# Editing a nanobody against a TIGR01212 family radical SAM protein

The target was a bacterial radical SAM protein of the TIGR01212 family. The site addressed by the binder, a nanobody, consisted mostly of loops, with some helix and a little strand.

Target sequence: MRTLYDEALAEEDVIGLSIGTRPDCLAPETIALLKEYSQKYHVWLELGLQSVHDKTLQLINRGHNFQQFLDAVRACAGGSLNICVHIIIGLPGESDKDVLQTAQSIAALPINGIKIHSLLALEGTTLGEMYKKESIKLISKEKYVSLVADVLEILPSTMVIQRLTADGYRDIFLAPGWAMNKLDVLNSINKELERRDSYQGKHYR

Starting nanobody: EVQLVESGGGLVQTGDSLRLSCAASGSIFDNLAMAWFRQAPGKQRELVARVDDDGETTYADFAKVRFTISRDTAKQTVYLQMSSLRPEDTAVYYCAVLDFDEPYWGQGTQVTVSS

Here is the predicted structure of the unmutated complex.
């Protein structure tokens, strides 16, 4: 939390750079450039992992597998470059165990930050089409909050939590309705950790 | 970084035709759907037409007869052919690349249809 506040007080346009990409789209030339910039600027590379499970990645039509993500992390680690991973909770076909396996894998890697959110069904997206056809059920708020708390307990306390809620487009938003109240979701996560007498890293090994 | 560049908007008269183009640069989008949305003044943004990576298309009801979406995967470009334009088609038209659950937007191009 403190690192998020420090970053929010610093203007990225003045002193920092944040670049998001998929693991399969990261060329060696780009890595070298980012590492060069990280010598002078505060640089974050955001990698869209979503899940460590290749069956899930294939189902949601990602252009990468978990090994490609590992290769990207290894190529970028070991310097001033900060690595942020992005994951989604509530992916089709994933159990609670599958989510926790993703968190455990991330906790074991040299990753500096994480963004977590739920699926949003938006107009025009593949998920949006599936939702309108009633061929998919979206995760409940209660389940999402519970899993986020489980994940936070596993992640090292030094990992920066950059996001815990989805940020959807209100005008094309379809579902789930609870996700658009970001403050309520954040409060619910905090309440769940308080109920557990718990905190980020409590179960980190 | 992904950039989407729309072109082809402008001022036209009722009954005219107009062709919008959108080119994607940066990361490869071969496996992603592309779409056109529009936002009229004071309205919410709405889907106009969508084409997936297999070439399957979806149209909003107002667009089914008068508009045609197509894509050139080799050029990472999507087109919207608009025919028989009406004043209610006046809007900012947005190109989008659609991931499984997330859109990436262009800056939009204005289409204005006068009486």
């Amino acid at each position: 939390m403190r690192t998020l506040y420090d970053e929010a007080l610093a203007e990225e346009d003045v002193i920092g750079l944040s670049i998001g990409t998929r693991p399969d789209c990261l060329a060696p030339e780009t890595i070298a450039l980012l590492k060069e910039y990280s010598q002078k600027y505060h640089v974050w590379l955001e990698l869209g992992l979503q899940s460590v499970h290749d069956k899930t990645l294939q189902l949601i039509n990602r252009g990468h597998n978990f090994q490609q993500f590992l290769d990207a992390v290894r190529a970028c680690a070991g310097g001033s470059l900060n690595i942020c991973v992005h994951i989604i909770i509530g992916l089709p076909g994933e159990s609670d165990k599958d989510v926790l396996q993703t968190a455990q894998s991330i906790a074991a890697l040299p990753i500096n930050g994480i963004k977590i959110h739920s699926l949003l069904a938006l107009e025009g997206t593949t998920l949006g089409e599936m939702y309108k056809k009633e061929s998919i059920k979206l995760i409940s708020k209660e389940k999402y909050v519970s899993l986020v708390a489980d994940v936070l307990e596993i992640l090292p306390s030094t990992m920066v939590i950059q996001r815990l809620t989805a940020d959807g487009y209100r005008d094309i938003f379809l579902a789930p309705g609870w996700a658009m109240n970001k403050l309520d979701v954040l409060n619910s996560i905090n309440k769940e950790l308080e109920r557990r007498d718990s905190y980020q890293g409590k179960h980190y090994r | 970084e992904v950039q989407l560049v729309e072109s082809g908007g402008g001022l036209v008269q009722t009954g005219d035709s107009l062709r919008l183009s959108c080119a994607a640069s940066g990361s490869i989008f071969d496996n992603l759907a592309m779409a056109w949305f529009r936002q009229a003044p004071g309205k919410q943004r709405e889907l106009v037409a969508r084409v997936d990576d297999d070439g399957e298309t979806t149209y909003a009801d107002f667009a089914k007869v008068r508009f045609t979406i197509s894509r050139d995967t080799a050029k990472q470009t999507v087109y919207l052919q608009m025919s028989s334009l009406r004043p209610e088609d006046t809007a900012v038209y947005y190109c989008a690349v659609l991931d499984f659950d997330e859109p990436y937007w262009g800056q939009g191009t204005q289409v204005t249809v006068s009486s």

The site included the target's Leu59 to Gly63, a loop around Leu119 to Thr125 leading into a helix at Thr126, and a loop carrying Tyr169, Asp171 and Ile172. Numbering is sequential along each chain and follows no antibody scheme. All structures and binding outcomes here were computed, and none was checked by experiment.

## Arginine 50 to leucine and threonine 58 to alanine

The first design made two edits in CDR2 of the starting nanobody, which served as the baseline. Arg50 had hydrogen-bonded to the target's Thr126 and Gly124 backbone and rested against Gly124 and Glu129, while Thr58 only grazed Glu129.

The pair was predicted to impair binding severely. No reliable pose emerged, so the new contacts were unknown. Leucine cannot replace arginine's hydrogen bonds, which may explain the loss, but the two edits were not separated.

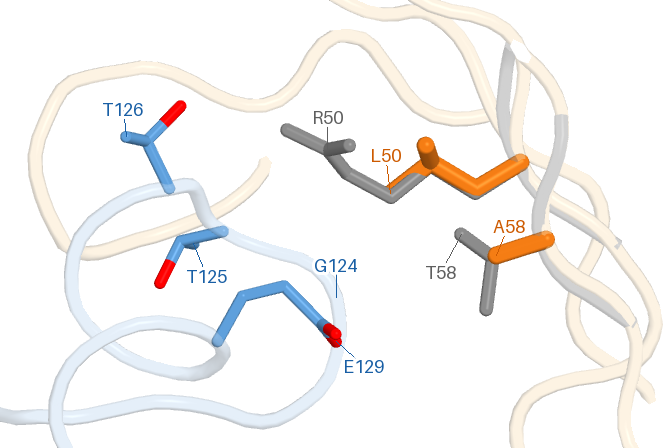
Arginine 50 to leucine and threonine 58 to alanine, laid onto the earlier pose, with old side chains in gray, new ones in orange and the target's Gly124, Thr125, Thr126 and Glu129 in blue. In every panel, a dashed line is a polar contact in that particular model; the discussion ignores those that don't recur across predictions.

## Proline 103 to phenylalanine

Pro103, in CDR3, lay against the target's Leu122 and Tyr169. With phenylalanine in its place, the design was expected to be a far weaker binder.

This nanobody could not be placed on the target with confidence either. The aromatic ring may have been too bulky, or CDR3 may have depended on the way proline restricts the backbone.

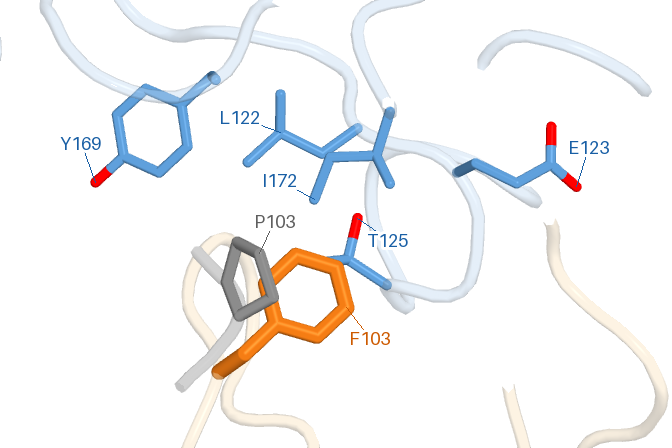
Proline 103 to phenylalanine, with the target's Leu122, Glu123, Thr125, Tyr169 and Ile172.

## Arginine 50 to threonine and aspartate 99 to serine

These edits shortened Arg50, the partner of the target's Gly124, Thr126 and Glu129, and neutralized CDR3's Asp99, which formed a salt bridge with the target's Arg62. The predicted effect was negative.

Thr50 found no lasting contact, while Ser99 hydrogen-bonded through its backbone to the target's Thr126. The pose shifted, and framework residues Phe37 and Gln44 came away from the target's Ile172 and Asp171. Losing the charged side chains plausibly let the binder slide, though either edit could have been responsible.

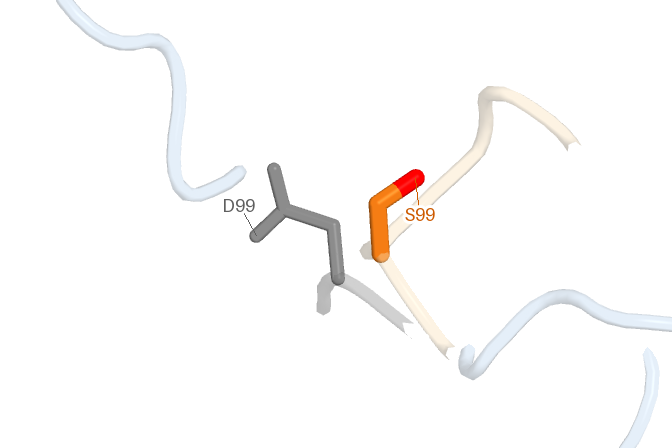
Aspartate 99 to serine, with the old binder laid onto the new pose and no target residue near enough to draw.

## Aspartate 54 to glycine and leucine 98 to methionine

Asp54 in CDR2 had no consistent contact with the target, whereas Leu98 in CDR3 sat against its Gly124 and Thr125. Together the edits were predicted to improve binding, and both entered the baseline.

Gly54 stayed out of the interface, and Met98 kept leucine's partners. Next door, Asp99 gained a backbone-to-backbone hydrogen bond with the target's Thr126, although Asn31 lost its backbone bond to the target's Asn61 and Pro103 left Leu122. Flexible methionine may have let CDR3 settle against the target, but removing a charge or loosening CDR2 could also have contributed.

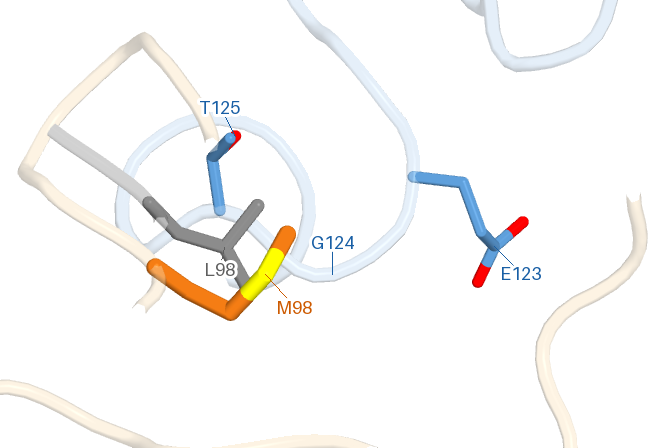
Leucine 98 to methionine, beside the target's Glu123, Gly124 and Thr125.

## Asparagine 31 to arginine

In the new baseline, Asn31 of CDR1 made a hydrogen bond to the target's Asn61. Arginine left predicted binding about the same and was not kept.

Arg31 bonded to Asn61, through its backbone as well, but brought a positive charge close to the target's Arg22. Repulsion may have cancelled the extra bonding.

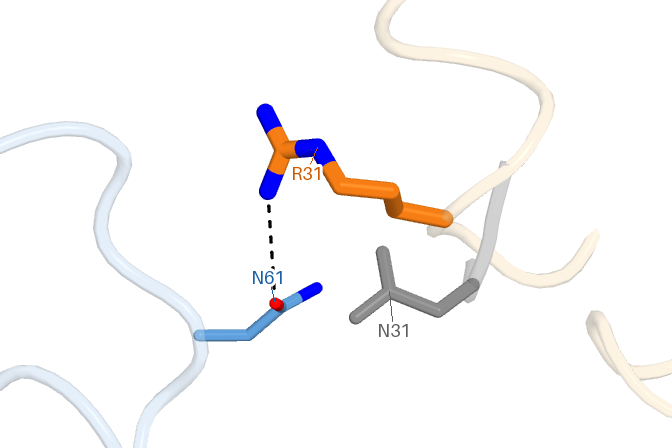
Asparagine 31 to arginine, beside the target's Asn61.

## Asparagine 31 to serine

The next design gave the same position, facing the target's Asn61, a smaller polar side chain. The predicted effect was neutral, and the baseline stood.

Ser31 made no persistent contact, suggesting that asparagine's hydrogen bond had contributed little.

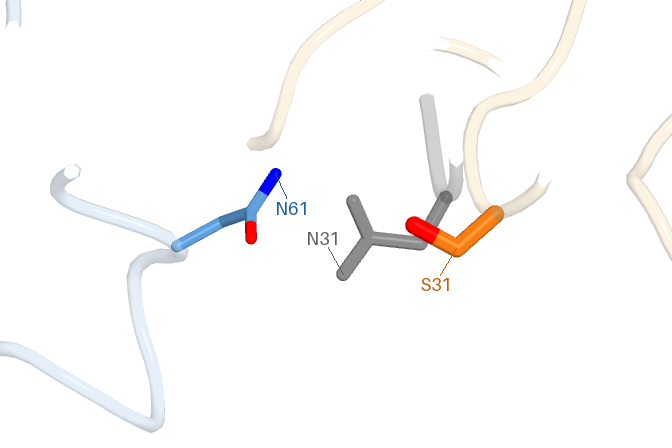
Asparagine 31 to serine, beside the target's Asn61.

## Proline 103 to methionine

Pro103, now resting on the target's Tyr169, was exchanged for a long, flexible side chain. This edit was predicted to impair binding greatly.

Met103 reached the target's Leu122, Thr125 and Ile172, and Asn31 regained its backbone bond to Asn61. However, the Tyr169 contact disappeared, as did the backbone bond from the binder's Asp99 to Thr126. Since phenylalanine and methionine both fared badly, proline's compact, rigid ring probably mattered more than added hydrophobic surface.

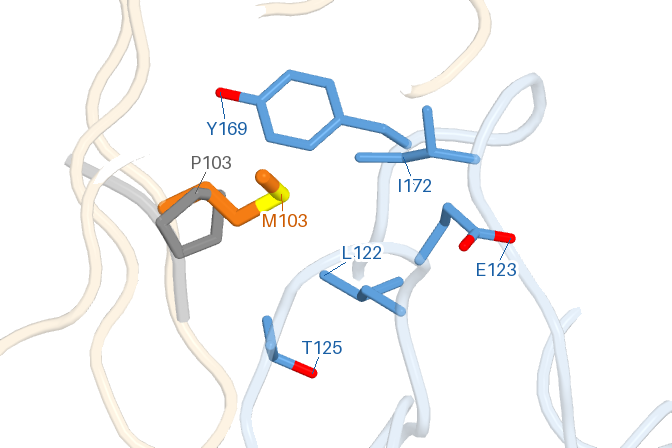
Proline 103 to methionine, among the target's Leu122, Glu123, Thr125, Tyr169 and Ile172.

## Phenylalanine 29 to tyrosine and arginine 50 to tyrosine

Phe29 in CDR1 only brushed the target's Arg22, while Arg50 bonded to the Gly124 backbone and lay along Glu129. The design with both tyrosines was expected to be a weaker binder.

Tyr29 had no stable partner. Tyr50 still touched Glu129 and hydrogen-bonded to the target's Lys133, but let go of Gly124. The salt bridge between framework Arg45 and the target's Asp171 also broke. These losses may have outweighed the new bond, although neither edit was tested alone.

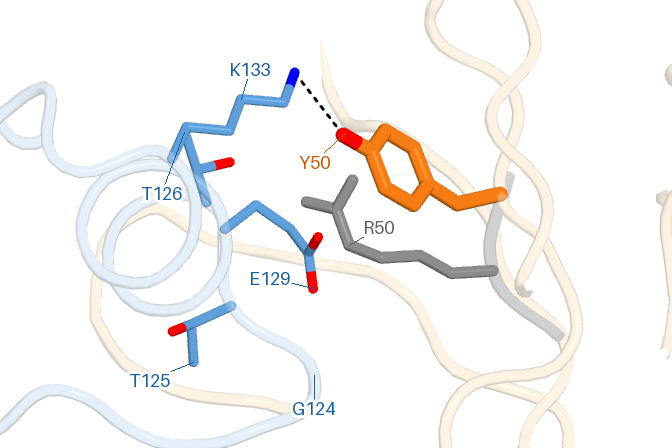
Arginine 50 to tyrosine, with the target's Gly124, Thr125, Thr126, Glu129 and Lys133.

## Phenylalanine 100 to valine and aspartate 101 to lysine

Phe100 of CDR3 filled a largely hydrophobic pocket formed by the target's Ile60, Pro92, Leu119, Thr126, Leu127 and Met130, and paired its backbone with those of Thr126 and Leu127. Asp101 touched Leu119. The predicted effect of replacing both was strongly negative.

Val100 reached only Ile60, Arg62 and Leu127 and lacked the backbone bonds. Lys101 met the target's His86 but sat near the like-charged Arg163. An underfilled pocket and charge repulsion were both plausible causes.

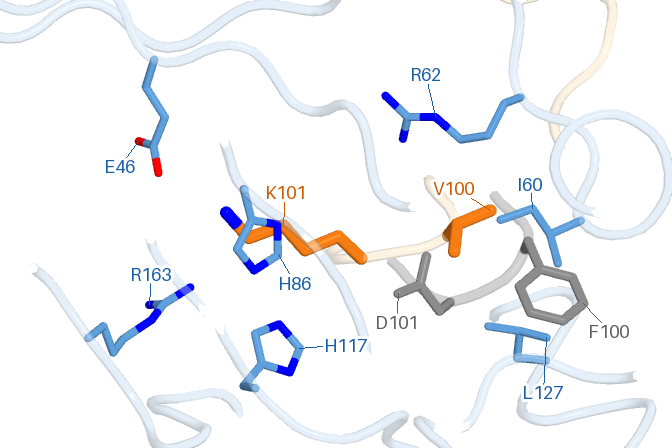
Phenylalanine 100 to valine and aspartate 101 to lysine, with target residues including Ile60, Arg62, His86, Leu127 and Arg163.

## Serine 27 to leucine and asparagine 31 to tyrosine

Both edits enlarged CDR1 residues: Ser27, which had no regular target contact, and Asn31, which bonded to the target's Asn61. They were predicted to impair binding.

Leu27 remained unengaged, while Tyr31 hydrogen-bonded to the target's Arg22 and, through its backbone, to Asn61. In CDR3, Glu102 picked up the target's Tyr169, but Asp99 lost its backbone bond to Thr126. That loss may have mattered, though the contacts did not clearly explain the result.

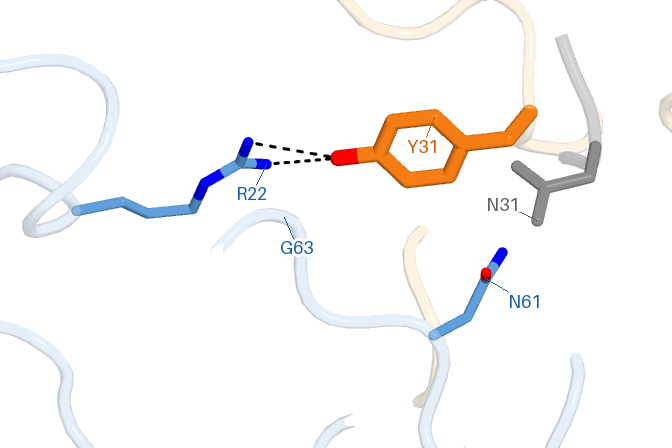
Asparagine 31 to tyrosine, with the target's Arg22, Asn61 and Gly63.

## Aspartate 101 to glycine

This edit removed the CDR3 side chain that leaned on the target's Leu119 beside the binder's Phe100. The resulting design was expected to be a much weaker binder.

Gly101 only skimmed the target's Leu122, Thr125 and Leu127. Phe100 lost Leu119 and Asp99 lost its backbone bond to Thr126, even as Glu102 gained Tyr169. Aspartate probably helped hold CDR3 in shape, a role that flexible glycine would fill poorly.

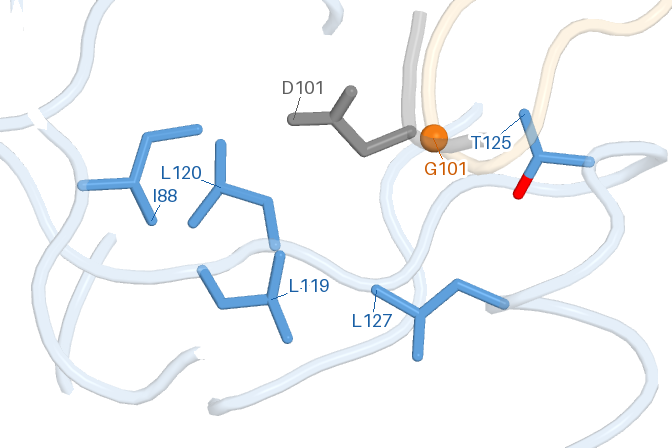
Aspartate 101 to glycine, with the target's Ile88, Leu119, Leu120, Thr125 and Leu127.

## Phenylalanine 29 to aspartate

Phe29, in marginal contact with the target's Arg22, was replaced by a small acidic residue. Predicted binding hardly changed, so the baseline kept phenylalanine.

Asp29 and Asp99 both formed hydrogen bonds to the target's Asn61, while Phe100 lost touch with Leu119. New polar bonds often bring little when they merely replace bonds to water, which may have been the case here.

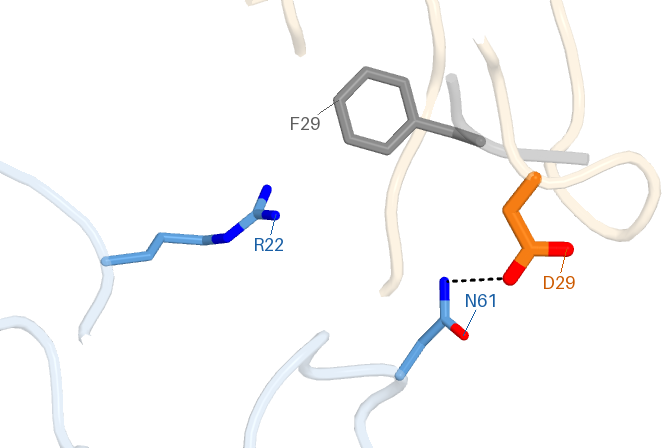
Phenylalanine 29 to aspartate, near the target's Arg22 and Asn61.

## Aspartate 99 to threonine

In the baseline, Asp99 of CDR3 held the target's Thr126 backbone to backbone, with no steady partner for its charge. The predicted effect of threonine was positive, and the edit was carried forward.

Thr99 preserved that bond. Nearby, Glu102 gained a salt bridge with the target's Arg62, and Pro103 reached Ile172. Threonine's branched side chain favors an extended backbone and may have steadied the pairing. Removing one charge from an acidic stretch of CDR3 could have helped too.

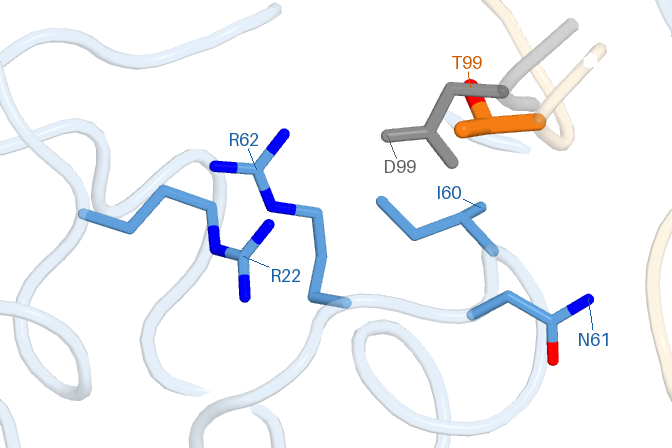
Aspartate 99 to threonine, with the target's Arg22, Ile60, Asn61 and Arg62.

## Phenylalanine 100 to tyrosine and glutamate 102 to tyrosine

Phe100 occupied the pocket between the target's Ile60, Pro92, Thr126, Leu127 and Met130. Glu102 made the salt bridge with Arg62 and a hydrogen bond to Tyr169. With tyrosine at both positions, the design was expected to be a stronger binder, and it became the baseline.

Tyr100 retained the backbone pairing and the pocket contacts other than Met130, and added a backbone hydrogen bond to the target's Asn61. Tyr102 lay against Arg62. Thr99 also touched Asn61, and the binder's Tyr104 met the target's Arg22 and hydrogen-bonded to it. Aromatic rings suit arginine's flat, charged group, and the pocket still held a ring, which together may explain the gain. Neither edit could be credited alone.

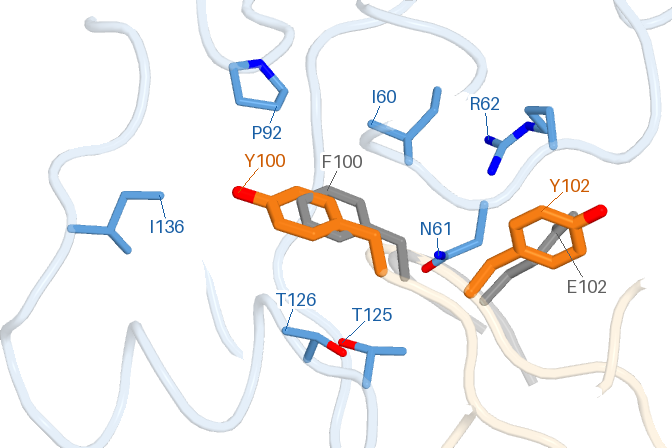
Phenylalanine 100 to tyrosine and glutamate 102 to tyrosine, with target residues including Ile60, Asn61, Arg62, Pro92 and Thr126.

## Arginine 50 to isoleucine

Arg50 still bonded to the target's Gly124 backbone and touched Glu129. Replacing it with isoleucine was predicted to impair binding, and the edit was dropped.

Ile50 touched only the target's Glu123. The framework contacts rearranged: Leu47 gained Asp171 and Ile172, while Phe37 lost Glu123 and Gln44 lost Asp171. This single edit supported what the earlier pairs had suggested, that the position benefits from arginine's reach and its hydrogen bond to Gly124.

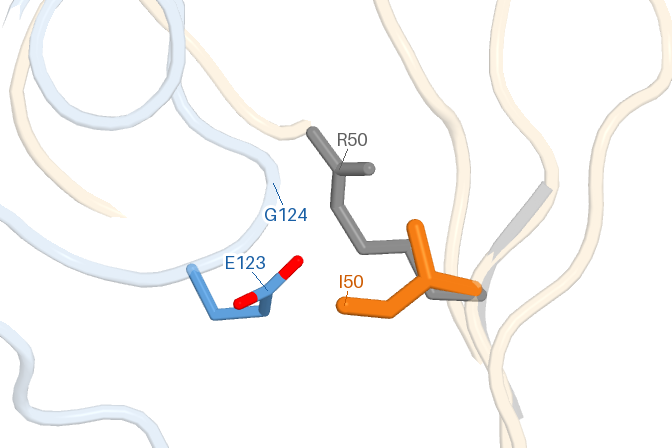
Arginine 50 to isoleucine, with the old binder laid onto the new pose beside the target's Glu123 and Gly124.

## The edits carried forward

The best design combined aspartate 54 to glycine, leucine 98 to methionine, aspartate 99 to threonine, phenylalanine 100 to tyrosine and glutamate 102 to tyrosine. Its interface was modelled with confidence, and it was expected to be a far stronger binder than the starting nanobody.

Final nanobody: EVQLVESGGGLVQTGDSLRLSCAASGSIFDNLAMAWFRQAPGKQRELVARVDDGGETTYADFAKVRFTISRDTAKQTVYLQMSSLRPEDTAVYYCAVMTYDYPYWGQGTQVTVSS

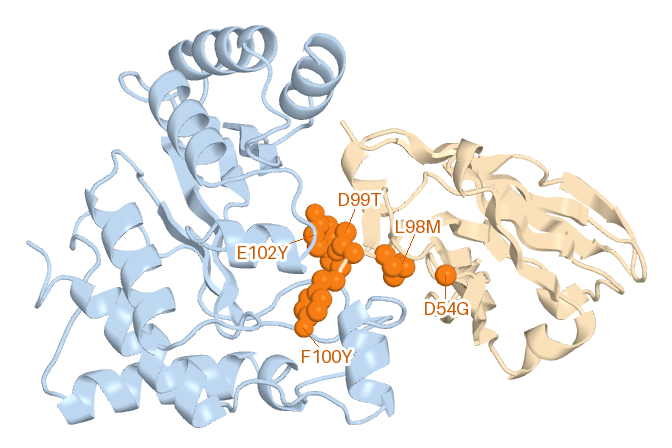
The whole final complex, with the target in pale blue, the binder in pale orange and side chains that differ from the start as orange spheres.

## What the target wanted from a binder

The predictions favored a CDR3 whose backbone at positions 99 and 100 paired with the target's Thr126 and Leu127. The preferred side chains were threonine at 99, an aromatic ring at 100 for the pocket by the target's Ile60 and Pro92, aspartate at 101 and proline at 103. Methionine at 98 and tyrosine at 102 also belonged to improved designs, each as part of a pair.

Outside CDR3, the predictions favored keeping Arg50 against the target's Gly124. Framework residues Phe37, Gln44, Arg45, Leu47 and Trp105 covered the target's Glu123, Asp171 and Ile172, but were never edited. Edits in CDR1 brought no predicted gain, even when they added hydrogen bonds.

The predictions argued against replacing Arg50, putting a large hydrophobic residue at 103 or glycine at 101, and combining a small residue at 100 with a positive charge at 101. Once the backbone bond from position 99 to the target's Thr126 had formed, every design that lost it was predicted to bind more weakly, whatever contacts it gained.